# Designing a minibinder against an actinomycete TIR domain

The starting design is an 84-residue helical minibinder that lies across a TIR domain-containing protein from Actinomycetes.

Target sequence: MEQPAEASIFLSWCHGDLAAKEALLSHLHLGTLAGVRIAWWEDSHLLLGADWRRQILARLAACDYGLLLLSPGFFASRFILDEELPRLLGPDADKVLPVMLKRVPLDGSRDLHGLDTRQIFTGSGGRCFTETRGAGRERFALDLTTAIRHRVLSDAA

Starting binder: GRSRASRLAKRLARMSKEQREAFLEEKIEAMETFVEMGDFDELSREFAAIFSDPEVQAALRKYYSPEEYEEIMEAVRALREAMQ

The two are predicted to dock like this:
């Protein structure tokens, strides 16, 4: 009844977006949210190998959600498009939390691999994260945290 | 807990039989991978804990045959033992 809704989150991000990813995460506090408890996983430090690949795929299978930091680089990443995304969004899976980290056109000029059929998180005025500054960055992260909480609670109800 | 069972039941109810079989196979393979590699973290521990919840187990029994249920529960037991 008052037990938190539990969710594990796999972070999917393009390594070329390291600076933006770390700036967003410095403001993103998912530790204790009212009514939810989040377990977090990311691959931020390692070169890919055969054994490494298997462990990433196991975590994609095990996670409740994939938080996708969208950018032009995200959509240029072969590993993300061929390995991560099909396990998070497809016939057997619909567990994406897509976030506009950097500007990506939503006008149909780019293949978004099905993500365009989903609500994509943007900040005030439709801004992506890198279009925010100062207090606007904190507001972006707070609103994103609220959106994640809402999704987790909605799926649990 | 209850939130995990509710989320699982909703997903399973929306799946075809073929999708439910693929879902089960994917979860078993992930458990076997965690056991084989021995690399445990918060995400993998939460994954194992999901299947110890009686409400999750009830949802699995609802949508899977006794043989399928025992198959995943054997994988869960192996994973939990490896984590100790």
């Amino acid at each position: 009844m008052e037990q938190p809704a539990e969710a594990s989150i796999f972070l999917s991000w393009c390594h070329g977006d390291l600076a933006a990813k770390e700036a967003l995460l410095s403001h993103l506090h998912l530790g204790t949210l009212a009514g939810v408890r989040i377990a977090w996983w990311e691959d931020s430090h390692l070169l890919l190998g055969a054994d490494w690949r298997r462990q990433i795929l196991a975590r994609l299978a095990a996670c409740d959600y994939g938080l996708l930091l969208l950018s032009p680089g995200f959509f240029a990443s072969r590993f993300i498009l061929d390995e991560e995304l099909p396990r998070l969004l497809g016939p057997d899976a619909d567990k994406v939390l897509p976030v506009m980290l950097k500007r990506v056109p939503l006008d149909g000029s780019r293949d978004l691999h099905g993500l365009d059929t989903r609500q994509i998180f943007t900040g005030s005025g439709g801004r992506c994260f890198t279009e925010t500054r100062g207090a606007g960055r904190e507001r972006f992260a707070l609103d994103l945290t609220t959106a994640i909480r809402h999704r987790v609670l909605s799926d649990a109800a | 807990g209850r939130s995990r069972a509710s989320r699982l039941a909703k997903r399973l109810a929306r799946m075809s039989k073929e999708q439910r079989e693929a879902f089960l196979e994917e979860k078993i393979e992930a458990m076997e991978t965690f056991v084989e590699m021995g690399d445990f973290d918060e995400l993998s521990r939460e994954f194992a804990a999901i299947f110890s919840d009686p409400e999750v187990q009830a949802a699995l029994r609802k949508y899977y045959s006794p043989e399928e249920y025992e198959e995943i529960m054997e994988a869960v037991r192996a994973l939990r033992e490896a984590m100790q």

The binder's first helix meets both ends of the target chain. Its second runs along the target helix bearing R54, A58 and A62, and its third lies against the strands bearing S8 and W41. Nothing here is measured in a laboratory: the structures are predicted, and each outcome reflects a model's score for the interface.

Each variant is made from the working design, the best so far, and compared with it. Mutations always refer to the binder.

## 1. F34→K, E36→M

F34 rests on target A58, R59 and A62, while E36 forms a salt bridge with target R54. How do lysine and methionine fare?

The variant ranks far worse and cannot be placed reliably. Lysine beside an arginine and the loss of an ion pair are both plausible causes.

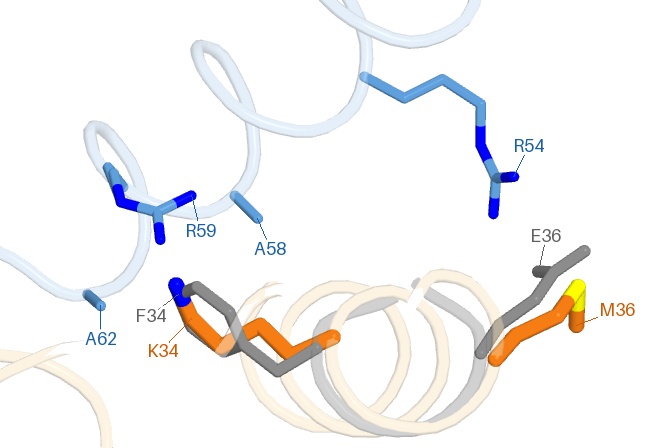
F34→K and E36→M near target R54, A58, R59 and A62, with old side chains gray, new ones orange and target residues blue. Only one of the repeated predictions is pictured each time, with dashes for its possible hydrogen bonds; the text counts only contacts that most of the models share.

## 2. A22→G, F47→Q

A22 has no steady target partner, and F47 lies against target A62. What follows from these mutations?

The result is far inferior by the score, with no dependable pose. Glycine may loosen the helix, and polar glutamine may cover alanine poorly.

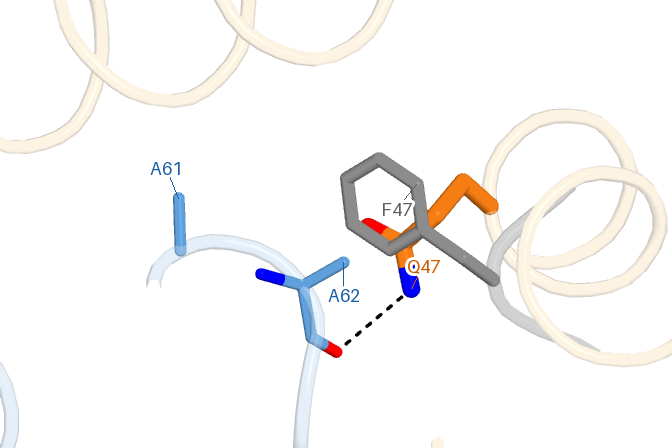
F47→Q with target A61 and A62.

## 3. M15→L, F23→W, T33→M

M15 grazes target D92, F23 makes no lasting target contact, and T33 sits on target R54 and A58. What do three hydrophobic replacements do?

They rank better, and all enter the working design. L15 settles against target D92, M33 keeps only target A58, and W23 stays off the interface. Closer packing at L15 may help, but no mutation is isolated, and some contacts elsewhere disappear.

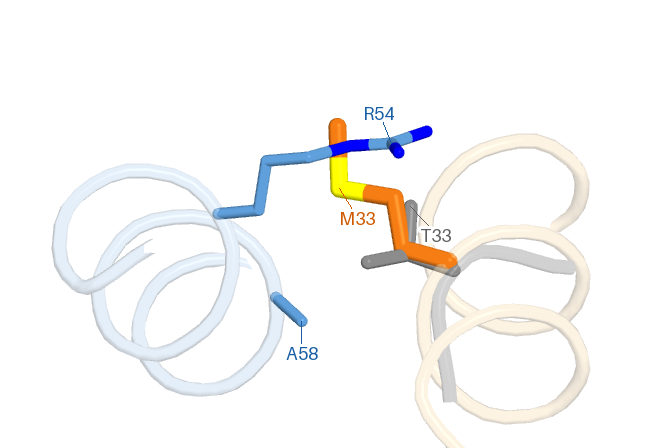
T33→M with target R54 and A58.

## 4. R11→T, F34→Y, L43→D

R11 brushes target D92 and D94, F34 covers target A58, R59 and A62, and L43 nestles among target S8, R59, A62 and C63. How does this combination compare?

It ranks far worse, and its placement is uncertain. Burying aspartate in leucine's place is probably costly, though the other mutations may contribute.

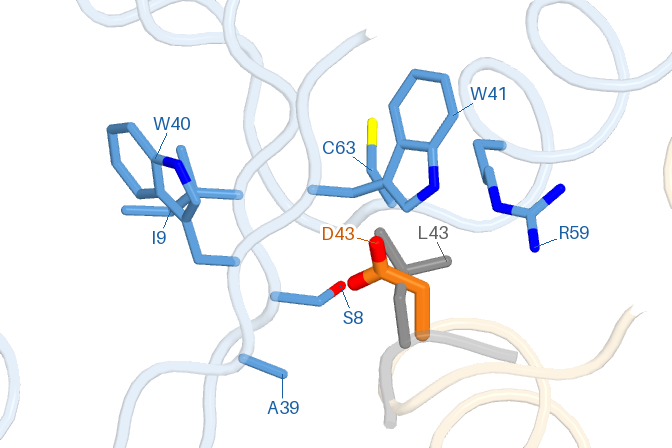
L43→D with target S8, A39, W41, R59 and C63.

## 5. E26→Q, E42→Y, E46→D

E26 touches target A61. E42 and E46 both pair with target R37, and E42 also contacts target A39. What happens when all three glutamates change?

By the score the variant is far inferior, and no convincing complex forms. Removing one charge near target R37 and shortening the other side chain may weaken that pairing.

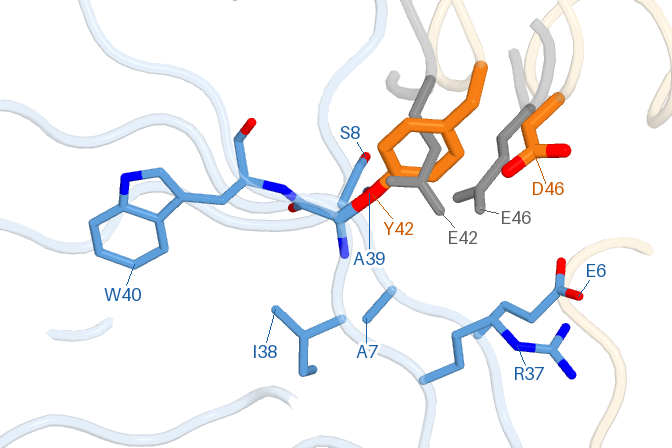
E42→Y and E46→D with target E6, S8, R37 and A39.

## 6. S6→P, E36→I

S6 lightly touches target A156 and A157, and E36 pairs with target R54. Where do proline and isoleucine leave the design?

They leave it ranking far worse. Neither holds a steady target contact. Proline probably disturbs the first helix, while isoleucine cannot form the salt bridge.

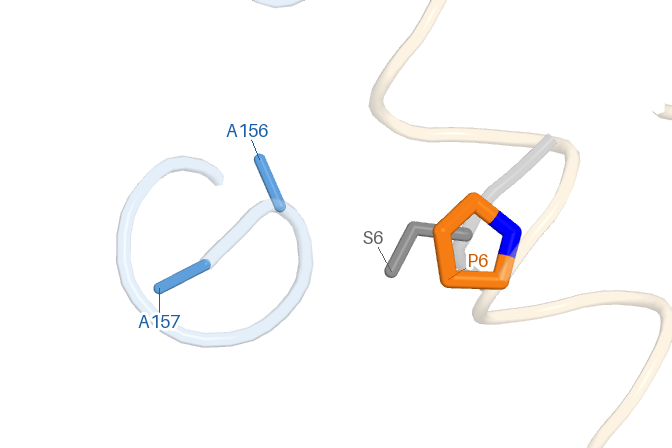
S6→P with target A156 and A157.

## 7. R4→Y, R7→K, M37→Q

R4 forms salt bridges with target E6 and D64. R7 pairs with target D64, touches D155 and hydrogen-bonds to the E6 backbone, while M37 lies on target R54 and Q55. What is the effect?

The ranking falls steeply, and the pose becomes unreliable. Tyrosine removes a charge and lysine offers fewer hydrogen bonds than arginine, so this acidic patch may be poorly matched.

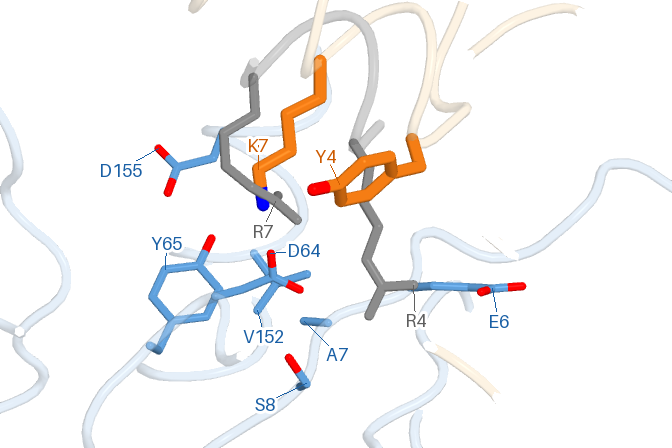
R4→Y and R7→K with target E6, D64 and D155.

## 8. E36→I, E42→V

These glutamates pair with target R54 and R37, respectively. How do branched hydrophobic residues compare?

They are far inferior by the score, with no trustworthy pose. Both arginines lose an acidic partner, a likely cost.

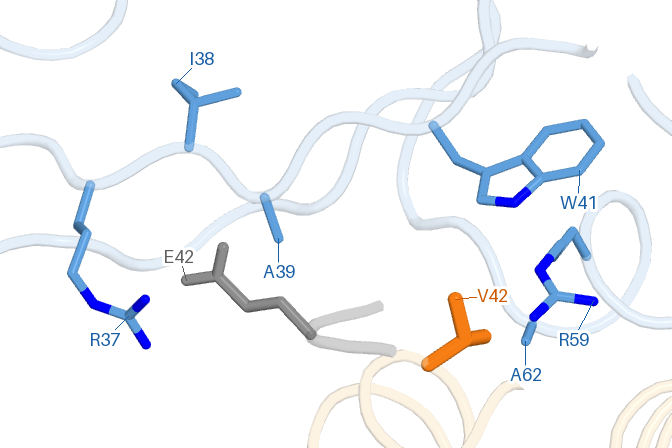
E42→V with target R37, A39 and W41.

## 9. E42→M, F47→Y

E42 contacts target R37 and A39, and F47 covers target A62. What comes of methionine and tyrosine?

This variant ranks far worse and finds no settled position. The missing charge or a hydroxyl added to a nonpolar contact could be responsible.

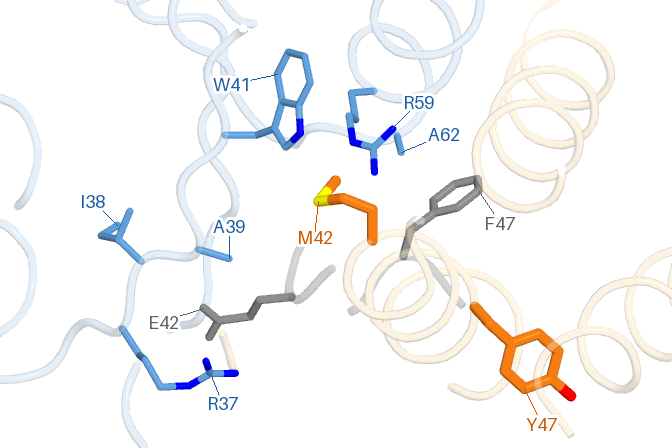
E42→M and F47→Y with target R37, A39, R59 and A62.

## 10. R7→V, F47→N

R7 reaches target E6, D64 and D155, while F47 meets target A62. What do smaller side chains do?

The design ranks far worse, with its placement in doubt. Valine cannot reproduce arginine's polar bonds, and asparagine probably leaves alanine poorly covered.

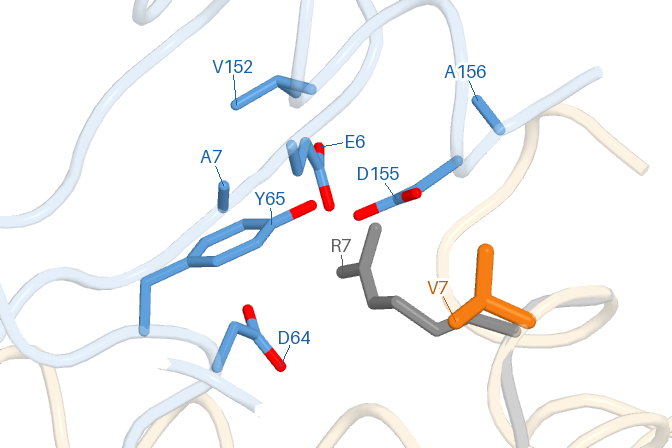
R7→V with target E6, D64 and D155.

## 11. S6→R, M33→I

S6 skims target A156 and A157, and M33 rests on target A58. How do arginine and isoleucine perform?

The pair is superior by the score and joins the working design. R6 touches only lightly, but I33 meets both target R54 and A58. Binder A30 regains target A58, and binder L43 regains target W41. Isoleucine may fit more snugly, although its effect is not separated from arginine's.

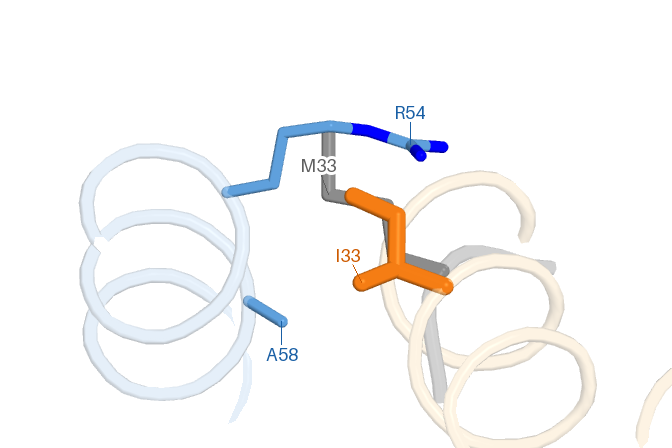
M33→I with target R54 and A58.

## 12. A22→E, E26→Q

A22 just reaches target D92, and E26 lies on target A61. How does moving a negative charge along the helix affect the ranking?

The variant ranks worse. E22 has no steady partner and Q26 only grazes target A61, but these small shifts do not clearly explain the decline.

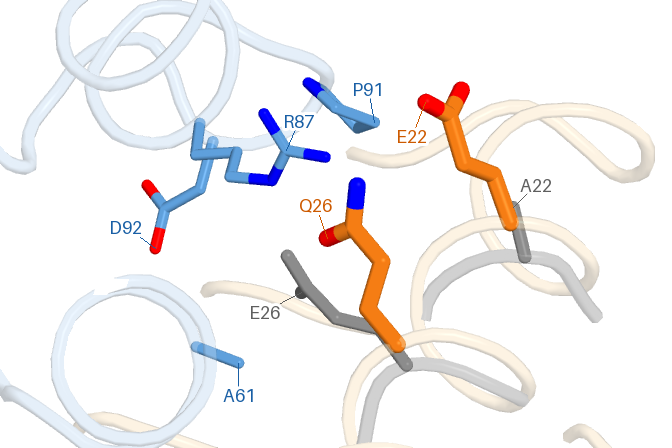
A22→E and E26→Q with target A61, R87, P91 and D92.

## 13. A22→E, E32→R

A22 sits at the edge of target D92, while E32 has no regular target contact. What do these charge changes bring?

The ranking is about level, so neither is kept. E22 presses against the like-charged target D92, and R32 makes no steady contact. Added packing may offset repulsion.

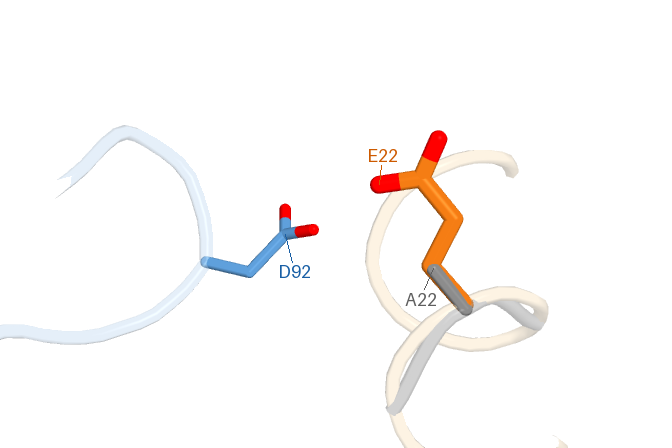
A22→E with target D92.

## 14. L15→E, Q19→A, F47→L

L15 and Q19 touch target D92, Q19 also hydrogen-bonds to the target P91 backbone, and F47 covers target A62. How does the variant score?

It is far inferior. E15 loses contact and A19 scarcely reaches target D92, while L47 still meets target A62. A weaker hold on the target loop is plausible, though leucine may also replace the ring imperfectly.

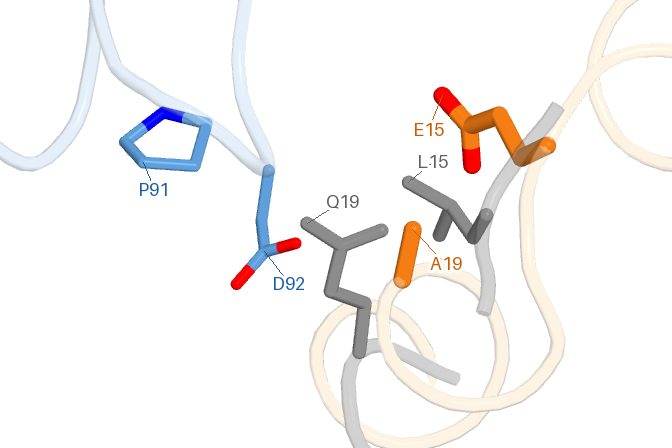
L15→E and Q19→A with target P91 and D92.

## 15. A22→E, I50→T

A22 and I50 make glancing contacts with target D92 and D64, respectively. What happens when both become polar?

The variant ranks better and becomes the working design. E22 sits near target D92, and T50 has no steady target contact. Binder E42 trades its bridge to target R37 for a hydrogen bond to the target W40 backbone, and binder E46 gains target S8. Since A22→E brings no gain in its other pairings, I50→T may be responsible, perhaps by letting the third helix resettle.

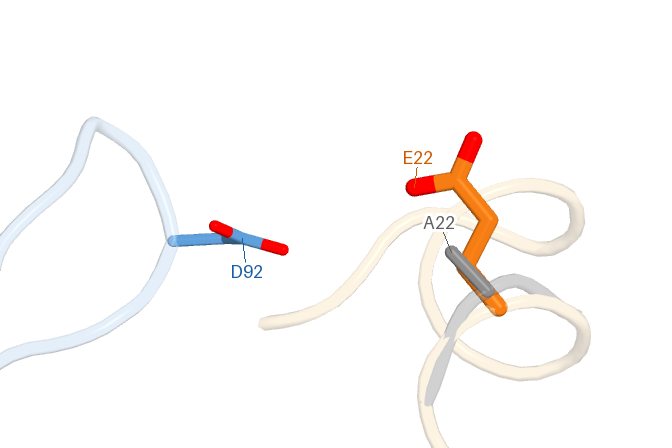
A22→E beside target D92.

## 16. E26→A, E36→D

E26 contacts target A61, and E36 pairs with target R54. What does shortening both do?

The ranking hardly moves, and the working design stays. A26 only brushes target A61, while D36 preserves the salt bridge. Charge seems to matter more than length at 36, and glutamate appears dispensable at 26.

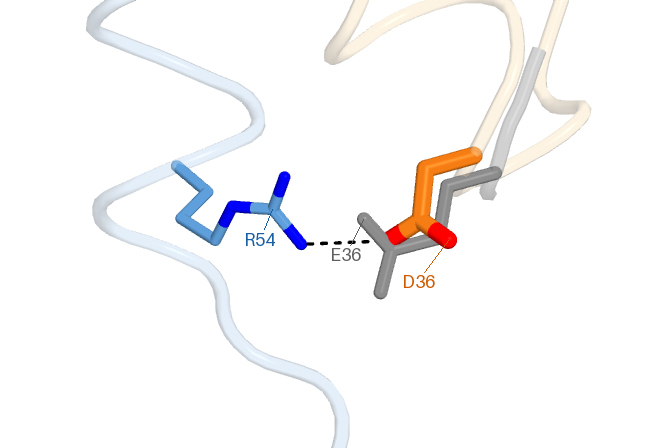
E36→D with target R54.

## 17. L43→E, E46→H

L43 fills a pocket of target S8, F10, W41, R59, A62 and C63. E46 touches target E6 and S8, near D64. How do glutamate and histidine fit?

The result ranks far worse, even though E43 pairs with target R59 and H46 hydrogen-bonds to target D64. Position 43 loses target F10, A62 and C63, and binder D41 loses target W41. The new polar bonds probably cannot repay the lost packing.

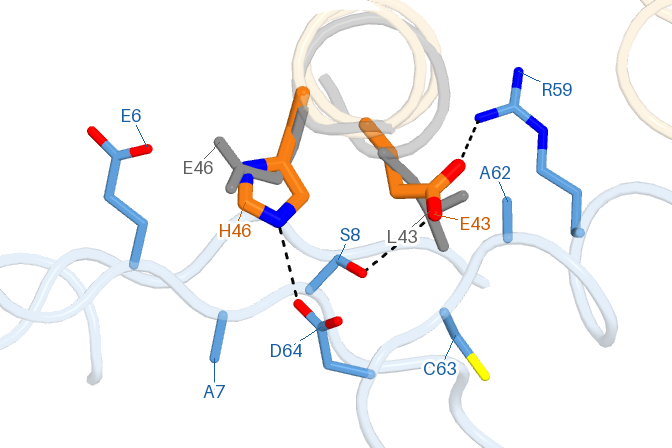
L43→E and E46→H with target S8, R59, A62, C63 and D64.

## 18. R7→P, D39→H, F47→Y

R7 engages target E6, D64 and D155. D39 touches target L47 and holds target R59 through a salt bridge and a backbone hydrogen bond, while F47 covers target A62. What results?

The score marks this variant as far inferior. P7 only grazes target D155, H39 keeps just target L47, and Y47 still meets target A62. Losing two charged anchors is a likely cause, and proline may also distort the helix.

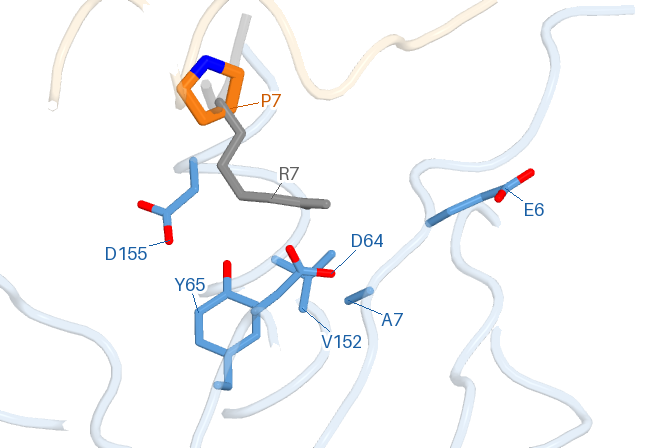
R7→P with target E6, D64 and D155.

## What this target wants from a binder

The best design is variant 15, which ranks far better than the start and has a confidently predicted interface. It carries S6→R, M15→L, A22→E, F23→W, T33→I and I50→T.

Final binder: GRSRARRLAKRLARLSKEQREEWLEEKIEAMEIFVEMGDFDELSREFAATFSDPEVQAALRKYYSPEEYEEIMEAVRALREAMQ

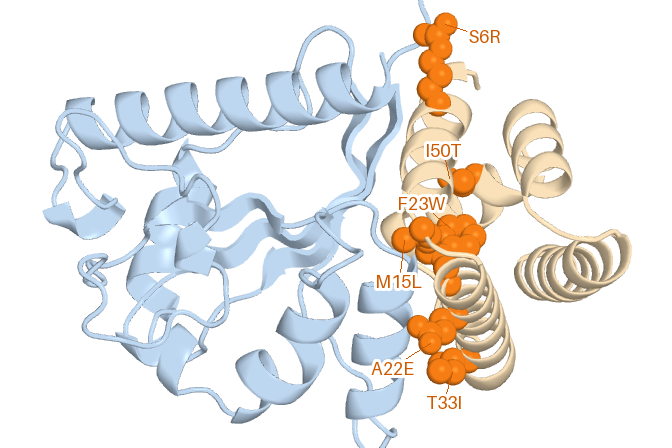
The final complex, with the target pale blue, the binder pale orange and side chains that differ from the start as orange spheres.

The predictions favor a hydrophobic center: binder L43 in the pocket by target W41 and C63, F34 and F47 over target A62, and I33 against target R54 and A58. Around it they favor complementary charges, with binder R4 and R7 facing target E6 and D64, an acid at binder 36 facing target R54, and binder D39 and D41 holding target R59. At the edges, they support keeping binder L15 and Q19 against target D92, and binder E42 by target A39 and W40.

Binder positions 22, 26 and 32 appear more tolerant. The predictions disfavor charged or polar residues in the center, proline in the first helix, and removal of the charged anchors. Because every variant combines mutations, each single-position preference remains an inference.